# Fitting a minibinder to a Simiduia response regulator

A site that mixes exposed hydrophobic side chains with acidic residues and loop backbone poses a chemical problem: a binder must cover the greasy groups while compensating any polar group it takes out of water. Here the site belongs to a response regulator receiver domain-containing protein from Simiduia, and the binder is a 93-residue helical minibinder.

Target sequence: MKPTSSAPTHMVLLSESSMQSKMLANLMADRLQLECKLTDNTNQIAHLFSGDQNLLLIDTQHFDLTALRALLQNLQSKVSRLVVALFNVIPSSEQEHLAEWPQVKGLFYLNADHNQLLKGLQSLVAGHLWLPRQVANQLVEQNRRPPMDSGSRQMLTRRELQIMELLADGATNLQIAEALFVSEHTIKSHLYNVFKKIDVKNRLQACNWARNNI

Starting binder: SDALELLAKGLRRYGGEAMEILKSIVRQYREAKKNGASEKEVRKLKRDAEVLAYKIATANGLSDGAFAAIMEAAKERAKDPKMRERAREFVDQ

Predicted structure:
Amino acid sequence: MKPTSSAPTHMVLLSESSMQSKMLANLMADRLQLECKLTDNTNQIAHLFSGDQNLLLIDTQHFDLTALRALLQNLQSKVSRLVVALFNVIPSSEQEHLAEWPQVKGLFYLNADHNQLLKGLQSLVAGHLWLPRQVANQLVEQNRRPPMDSGSRQMLTRRELQIMELLADGATNLQIAEALFVSEHTIKSHLYNVFKKIDVKNRLQACNWARNNI
Amino acid sequence: SDALELLAKGLRRYGGEAMEILKSIVRQYREAKKNGASEKEVRKLKRDAEVLAYKIATANGLSDGAFAAIMEAAKERAKDPKMRERAREFVDQ
């Protein structure tokens, strides 16, 4: 891989000034072959960028969402060719909505290890997106992108997909019912409909389908 | 509507020993909001609860998608006052 003219040449890490953040900045600078500057100050970030293309990595756990929204609004008008990635995000948290900003090209959940972070950042440097599937699907529903998958997942209702996510992880009907705040009878009814929709005959087949299709 | 009590209740069969810590943080969050604590303090407690809930889910082998499903279900059910009352009772146990 190699973008011909748009690869980032400079990186800023927005996080707390800590030994862990300094080590992360050094690791990324070394592995990505980019100059990396660490800051904890959202108000001075624009001054740290250089060159035509910049990468901003934001540690979402240390900053108010309001401050991050203001930062993204400000940078949108002042820095062209900015690639933003978010990390330490909790699935379905309010921080996920920051991906609605066009310059946000990457999002990493809290449980991502350093290898996953590095692989995703390398993909961003190459000009690609790195978003969790559910985030990408949410953006498509808001008409920001073309649909990524129009197959069996579109046949299942939102509730049916929630059930299948838990089923794929080995949850029992009771566990699913309790987690989703419905009766076990309701879960059985949904599963009957799902089995017909995806043309499987039993729970094992449904679990295999979910692992391959969700 | 705020769904942390429902999130904790949705994880009740996954929580093990960590559930009591989660309940404590959610109670602290509820009291901080009631008492008019700063937005920074309230957001920190909310994040601490969400982080612990996610760790509970991960420790039990739940995928990111499964955790997201539980969180989204909690947000939807938080619109129902009866469900909020039941979740509060669970958290206060």
């Amino acid at each position: 891989m190699k973008p011909t003219s748009s690869a980032p040449t400079h990186m800023v890490l927005l996080s707390e000034s800590s030994m862990q953040s300094k080590m992360l900045a050094n690791l990324m600078a070394d592995r990505l072959q980019l100059e990396c500057k660490l800051t904890d100050n959202t108000n001075q970030i624009a001054h740290l960028f250089s060159g035509d293309q910049n990468l901003l990595l934001i540690d979402t756990q240390h900053f108010d969402l309001t401050a991050l929204r203001a930062l993204l609004q400000n940078l949108q008008s002042k820095v062209s060719r900015l690639v933003v990635a978010l990390f330490n995000v909790i699935p379905s948290s309010e921080q996920e909505h920051l991906a609605e900003w066009p310059q946000v090209k990457g999002l990493f959940y809290l449980n991502a290890d350093h290898n996953q972070l590095l692989k995703g950042l390398q993909s961003l440097v190459a000009g690609h997106l790195w978003l969790p599937r559910q985030v990408a699907n949410q953006l498509v529903e808001q008409n920001r992108r073309p649909p990524m998958d129009s197959g069996s997942r579109q046949m299942l209702t939102r509730r049916e997909l929630q059930i299948m996510e838990l089923l794929a992880d080995g949850a029992t009907n009771l566990q699913i019912a309790e987690a989703l705040f419905v009766s076990e009878h309701t879960i059985k009814s949904h599963l009957y409909n799902v089995f017909k929709k995806i043309d499987v005959k039993n729970r094992l087949q449904a679990c295999n389908w979910a692992r391959n299709n969700i | 509507s705020d769904a942390l009590e429902l999130l904790a209740k949705g994880l009740r069969r996954y929580g093990g020993e960590a559930m009591e810590i989660l309940k404590s943080i959610v109670r602290q969050y509820r009291e901080a909001k009631k008492n008019g604590a700063s937005e920074k303090e309230v957001r920190k407690l909310k994040r601490d609860a969400e982080v612990l809930a996610y760790k509970i889910a991960t420790a039990n082998g739940l995928s990111d998608g499964a955790f997201a499903a539980i969180m989204e279900a909690a947000k939807e059910r938080a619109k129902d006052p009866k469900m909020r009352e039941r979740a509060r009772e669970f958290v206060d146990q």

All structures and binding outcomes described here are computed, and none is measured.

At the start, binder helix 1 lies against target E178 and F181, and helix 3 covers target I90, P91, L110 and N111. The following loop meets target D169, and helix 4 spans the target's P91–S92 loop and the helical surface around L166. Each design is made from, and compared with, the best so far, called the reference.

## Helix 3, the loop and their neighbours

As a result of E50K and G61T, predicted affinity falls sharply. In the reference, binder E50 only grazes target I90 and S93, and binder G61 grazes target D169. The mutant cannot be placed reliably, and such light contacts do not explain why. Glycine allows backbone angles that threonine resists, so loop strain is one possibility. The starting binder remains the reference.

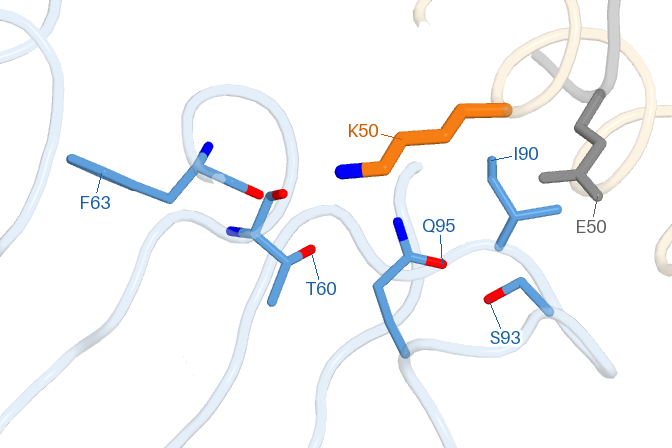
E50K laid onto the reference pose near target I90, S93 and Q95, with the old side chain gray, the new one orange and target residues blue. In every panel, a dashed line is a polar contact in that particular model; only those that persist from model to model count as bonds in the text.

Owing to V51F, G65Y and E72H, the modelled complex weakens greatly, and the mutations are dropped. Binder V51 normally rests against target I90 and L110, binder G65 sits near target Q134 and E165, and binder E72 hydrogen-bonds to target S92 and forms a salt bridge with R158. No dependable pose emerges. The new rings may crowd the interface, although the lost charge could also contribute.

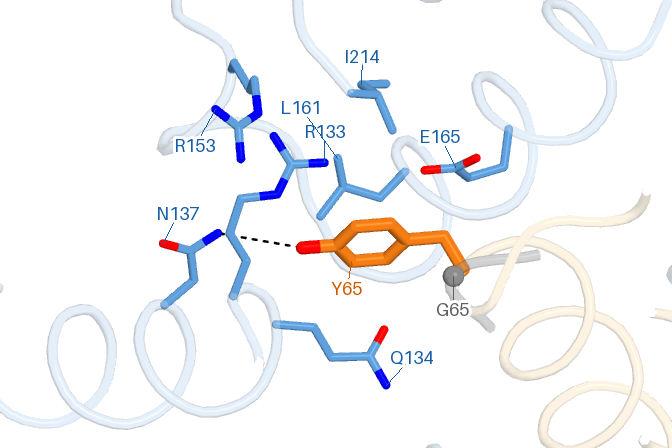
G65Y among target residues including R133, Q134, N137 and E165.

The pair R12Q and R47H is predicted to disfavor binding strongly. Both arginines donate hydrogen bonds to target backbone in the reference, binder R12 to target E178 and binder R47 to target Q61. The shorter replacements may not reach, but there is no trustworthy mutant complex in which to check. Neither is kept.

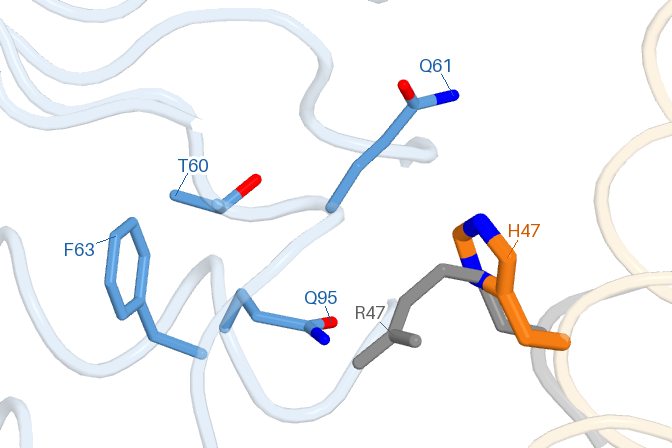
R47H beside target T60, Q61, F63 and Q95.

Computed binding after E50L, G61N and A68Q deteriorates badly, so the reference stands. Binder A68 lies at the edge of target P91, S92 and Q134, where glutamine may lack room. However, the loop glycine and binder E50 are also replaced, and the uncertain pose leaves these causes entangled.

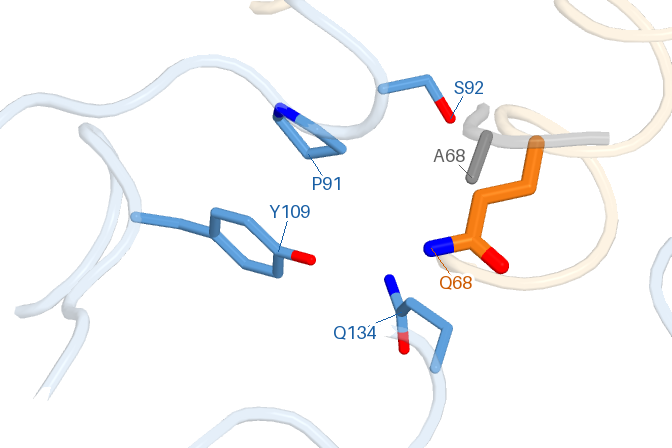
A68Q laid onto the reference pose, with target P91, S92, Y109 and Q134.

## Helices 1 and 4 and the surfaces they face

As a result of K9I, R13E and E50L, predicted affinity decreases. Binder I9 still leans on target F181, as the lysine does, and binder L50 only brushes target I90. The clearest change is that binder R13's salt bridge to target E178 gives way to two neighbouring negative charges, making repulsion a likely cause. Binder R12 also loses its bond to the target backbone, and binder V51 leaves target I90. New contacts from binder R43, R47 and K75 apparently do not compensate, and the design is set aside.

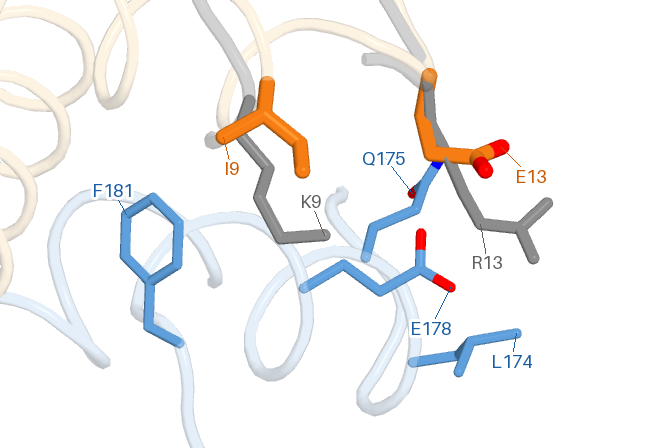
R13E and K9I with target L174, Q175, E178 and F181.

With G61R, S63K and A66L, the complex is expected to be much weaker, and none is retained. In the reference, binder S63 hydrogen-bonds to target D169 through both backbone and side chain, while binder A66 fits against target E165 and L66's prospective neighbour, target L166. Adding positive charge near an aspartate sounds attractive, yet the mutant has no well-defined placement. Serine's short-range geometry may matter more than charge, or the added bulk may not fit.

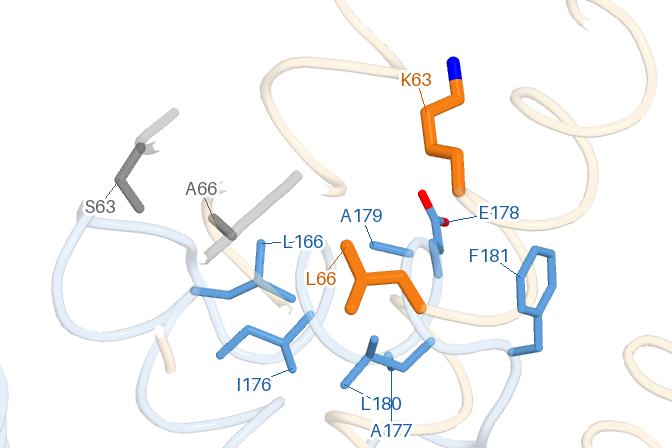
S63K and A66L laid onto the reference pose, with target residues including L166, A179 and L180.

Introducing T58Q and M71H favors binding in the prediction. Binder M71 simply rests on target S92, whereas H71 contacts target S92 and S93 and hydrogen-bonds to the backbone of P91. A polar ring plausibly suits a loop with an exposed carbonyl. Binder position 58 only skims target N111 before and after, but its contribution cannot be separated. Other contacts rearrange: binder R47 gains a bond to the backbone of target N88, and binder K46 loses its salt bridge with target E94. This design becomes the reference.

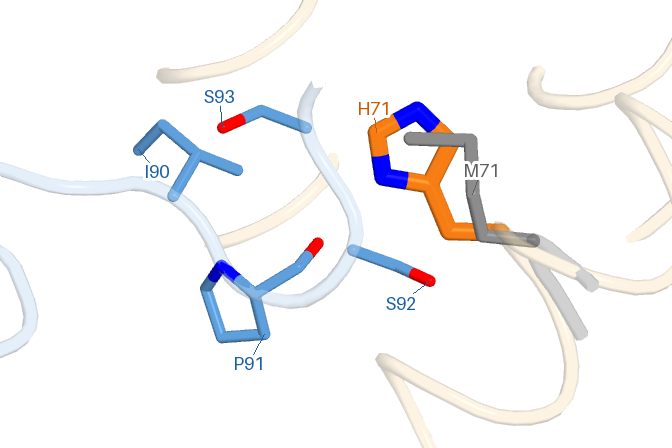
M71H against target I90, P91, S92 and S93.

Predicted binding after G10A, D64N and A66G improves, and all three are carried forward. The methyl group of binder A10 reaches target A179 and F181, which glycine hardly meets, although binder A73 loses its contact with that ring. Binder N64 lies against target P91 as well as Y109, but here lacks the aspartate's hydrogen bond to target N111. Binder G66 gives up close contact with target E165 and L166. Better hydrophobic cover, or less negative charge facing an acidic target, could outweigh these losses.

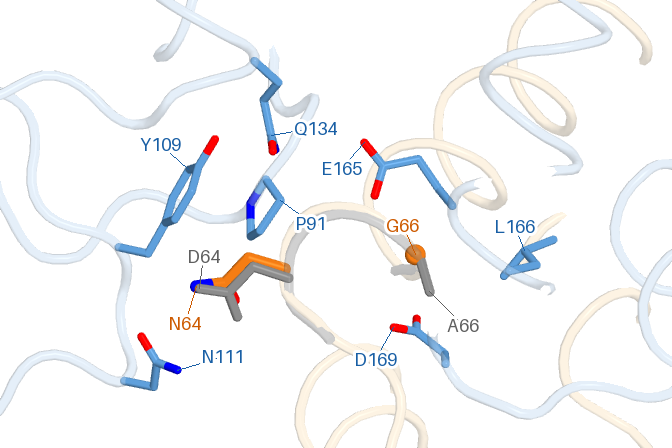
D64N and A66G with target P91, Y109, N111, E165 and L166.

## Along helices 3 and 4

As a result of R43A and A69F, computed affinity drops, leaving the reference unchanged. Alanine removes binder R43's salt bridge to target D64. Binder A69 sits against target Q162, yet the larger phenylalanine finds no lasting partner. The binder shifts, gaining contacts with target Q95 and I90 while its L6 and A10 come away from target F181. Either mutation could drive this movement, whose effects reach the unmutated helix 1.

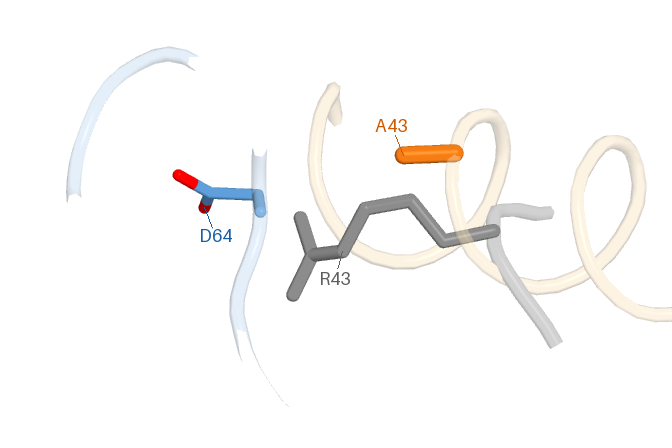
Binder R43A opposite target D64.

Owing to E50L and A74K, the predicted complex weakens severely, and both are discarded. In the reference, binder E50 is only in glancing contact with target I90, as is binder A74 with target F181. Lysine may be too long or too polar for the latter spot, but the mutant's position is too uncertain to confirm this.

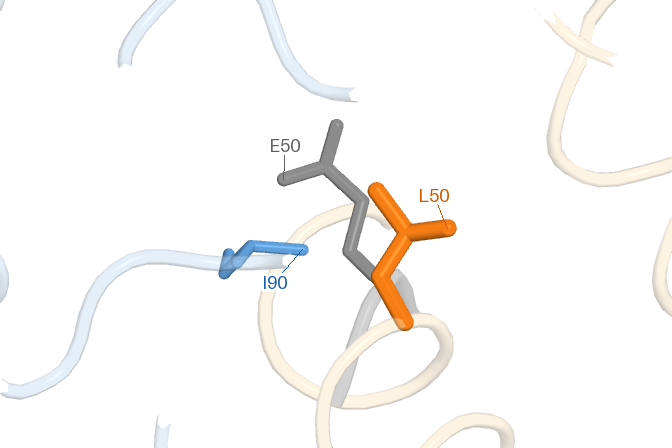
E50L next to target I90.

Together, R47Y, G61Y and I70L are expected to disfavor binding heavily. Binder R47 lies along target Q61 and bonds to the N88 backbone, an arrangement tyrosine is unlikely to copy. Binder I70 fits against target L166 and A179, where leucine's different branching might matter, and the loop again loses its glycine. No reliable structure distinguishes these explanations, and the reference stays.

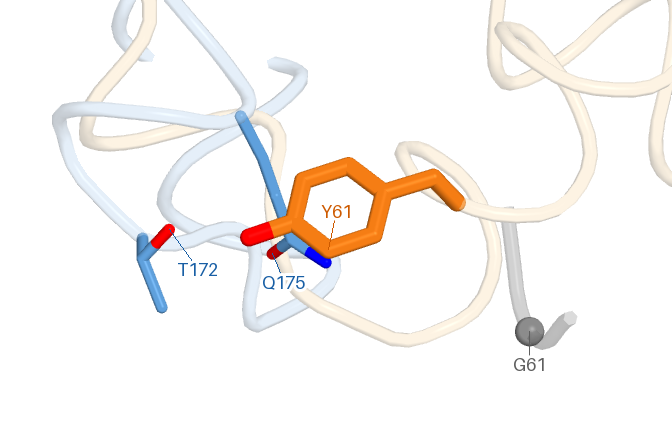
G61Y laid onto the reference pose near target T172 and Q175.

Modelled binding after G66N, A68G and E72Q improves, making this the new reference. Binder N66 settles against target L166 and D169. Binder G68 gives up alanine's contact with target P91 but keeps its backbone hydrogen bond to target S92. At binder position 72, glutamine forfeits the salt bridge to target R158, and binder A10, R13 and L62 each lose some packing. With so much lost, the contacts do not readily explain the gain; removing another negative charge may help.

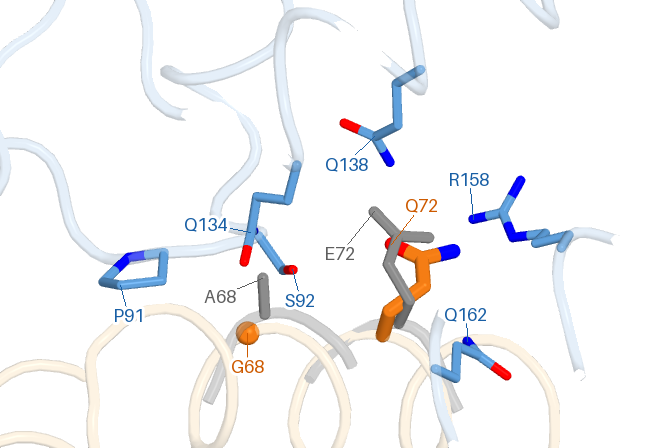
E72Q and A68G with target P91, S92, R158 and Q162.

## Around target N111 and the flanking contacts

As a result of Y14L, Q58E and A74I, predicted affinity decreases steeply, and the design is dropped. In the current reference, binder Q58 hydrogen-bonds to target N111, binder A74 is just within reach of target F181, and binder Y14 has no consistent target partner. Glutamate adds negative charge and removes a donor, while the other mutations might disturb the binder's own packing. Without a credible pose, both ideas remain conjecture.

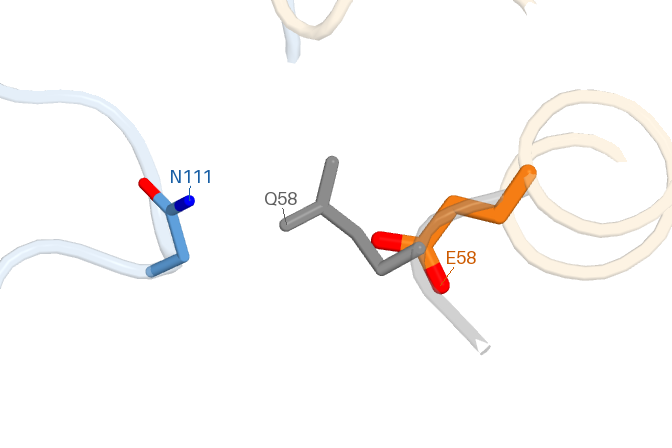
Q58E laid onto the reference pose beside target N111.

With L6V, Q58R and N66A, the modelled complex stays about as strong as before. Binder V6 still meets target F181, binder R58 loses the hydrogen bond to target N111, and binder A66 keeps contact with target L166 but not D169. This suggests that neither amide side chain is essential, unless opposing effects cancel. The reference is retained.

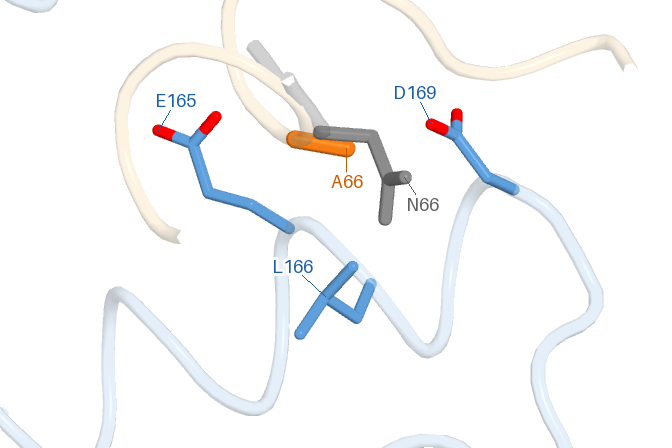
N66A with target E165, L166 and D169.

R47H and V51Y within binder helix 3 strongly disfavor predicted binding and are not adopted. The reference uses R47 to reach target Q61 and N88, and compact V51 to cover target L110. The mutant has no convincing placement. It echoes the earlier designs with histidine at binder position 47 or a ring at 51, though neither change is tested alone.

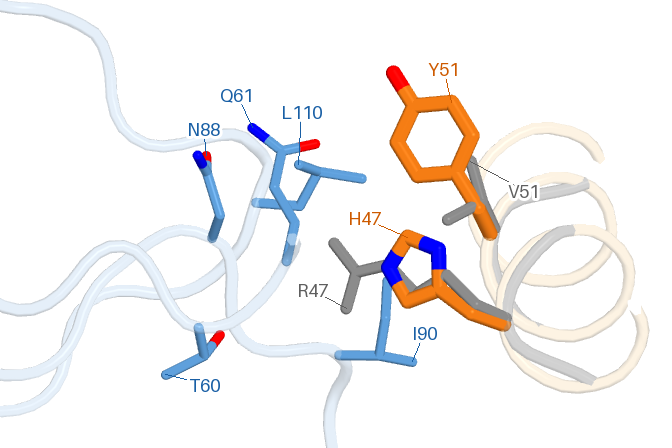
R47H and V51Y laid onto the reference pose, with target Q61, N88, I90 and L110.

Computed binding after E50R, Y54W and G68N deteriorates markedly, so the reference holds. Binder Y54 nestles among target I90, P91, L110 and N111 and hydrogen-bonds to the last. Tryptophan is larger and lacks that hydroxyl, while asparagine at binder position 68 could crowd the backbone's approach to target S92. Either might account for the lack of a clear pose.

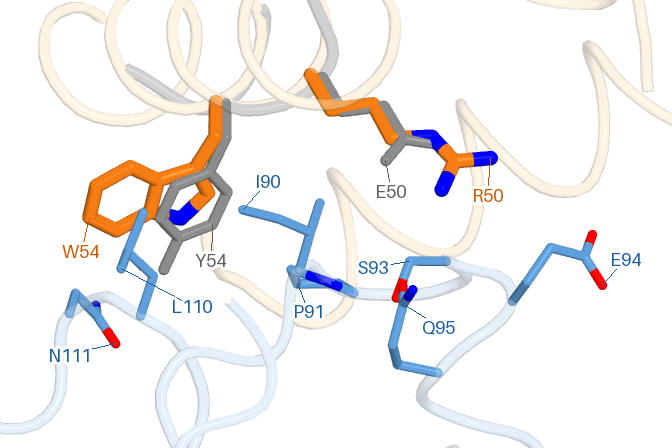
Y54W and E50R laid onto the reference pose, with target I90, P91, E94, L110 and N111.

As a result of K46L, Y54N and H71N, expected affinity plunges, and these mutations are left behind. Binder K46 now scarcely meets target E94, so the loss of the two rings is the likelier cause. Asparagine can form hydrogen bonds, but probably cannot cover target I90 through S93 as binder Y54 and H71 do. The mutant's own contacts cannot be assigned.

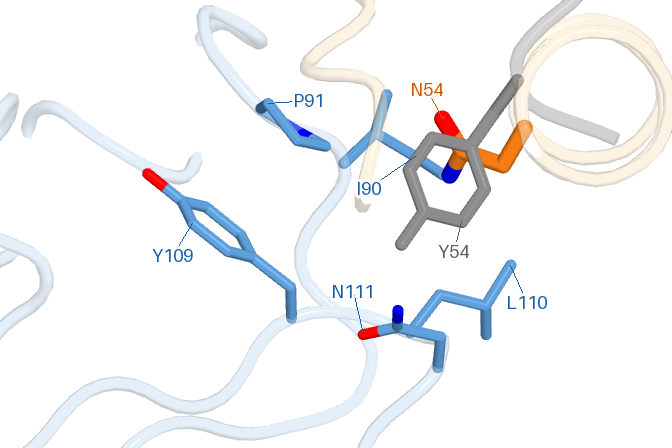
Y54N laid onto the reference pose among target I90, P91, Y109, L110 and N111.

Owing to R43Q, S63A and A69F, the predicted complex becomes far weaker, and the reference is unchanged. The binder loses the charge that pairs with target D64 and the hydroxyl that bonds to target D169, and again carries a ring where alanine meets target Q162. Unlike the R43A and A69F design, this one cannot be placed with confidence. That hints at a role for binder S63, although the replacement at position 43 also differs.

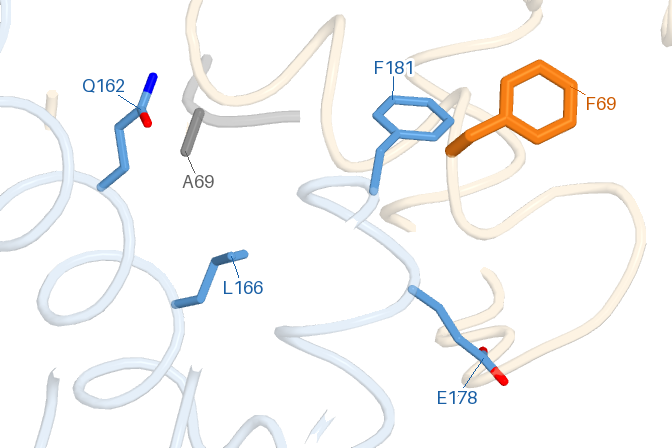
A69F laid onto the reference pose, with target Q162, L166, E178 and F181.

## The whole interface

The best design is the one produced by G66N, A68G and E72Q. Relative to the start it carries G10A, T58Q, D64N, A66N, A68G, M71H and E72Q. Its predicted binding is far better, and its interface is modelled with confidence.

Final binder: SDALELLAKALRRYGGEAMEILKSIVRQYREAKKNGASEKEVRKLKRDAEVLAYKIAQANGLSNGNFGAIHQAAKERAKDPKMRERAREFVDQ

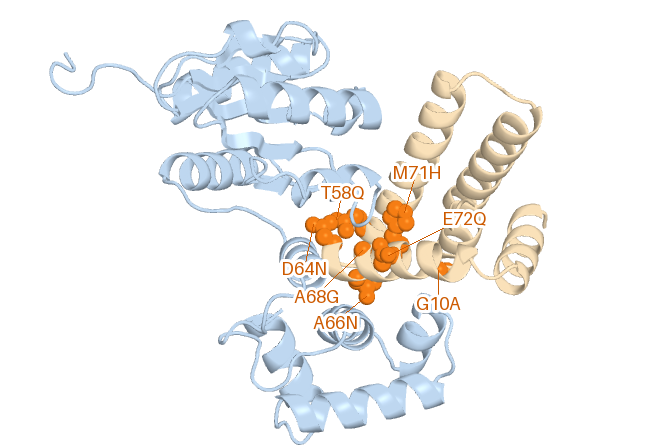
The final complex, with the target pale blue, the binder pale orange and side chains that differ from the start as orange spheres.

Because the mutations always come in groups, preferences at single positions are inferences. The predictions favor a ring-rich centre over the target's I90–S93 loop: binder Y54, F67 and H71, with tyrosine and histidine also supplying hydrogen bonds. Around it they favor aliphatic side chains, with binder V51 on target L110, binder I70 on target L166 and A179, and binder L6, A10 and A73 around target F181.

At the polar edges, they favor arginines at binder positions 13 and 43 for target E178 and D64, another at 47 to reach target backbone, and binder S63 for target D169. Neutral amides at binder positions 64 and 72 accompany predicted gains. Binder positions 58 and 66 allow some variety, with glutamine or arginine at the first and glycine, alanine or asparagine at the second.

The predictions disfavor designs that put an acid opposite target E178, replace binder E50, Y54 or G61, or add bulk at binder positions 51, 65, 68, 69 or 74. On this surface, a small residue with little target contact may be leaving room that the rest of the interface needs.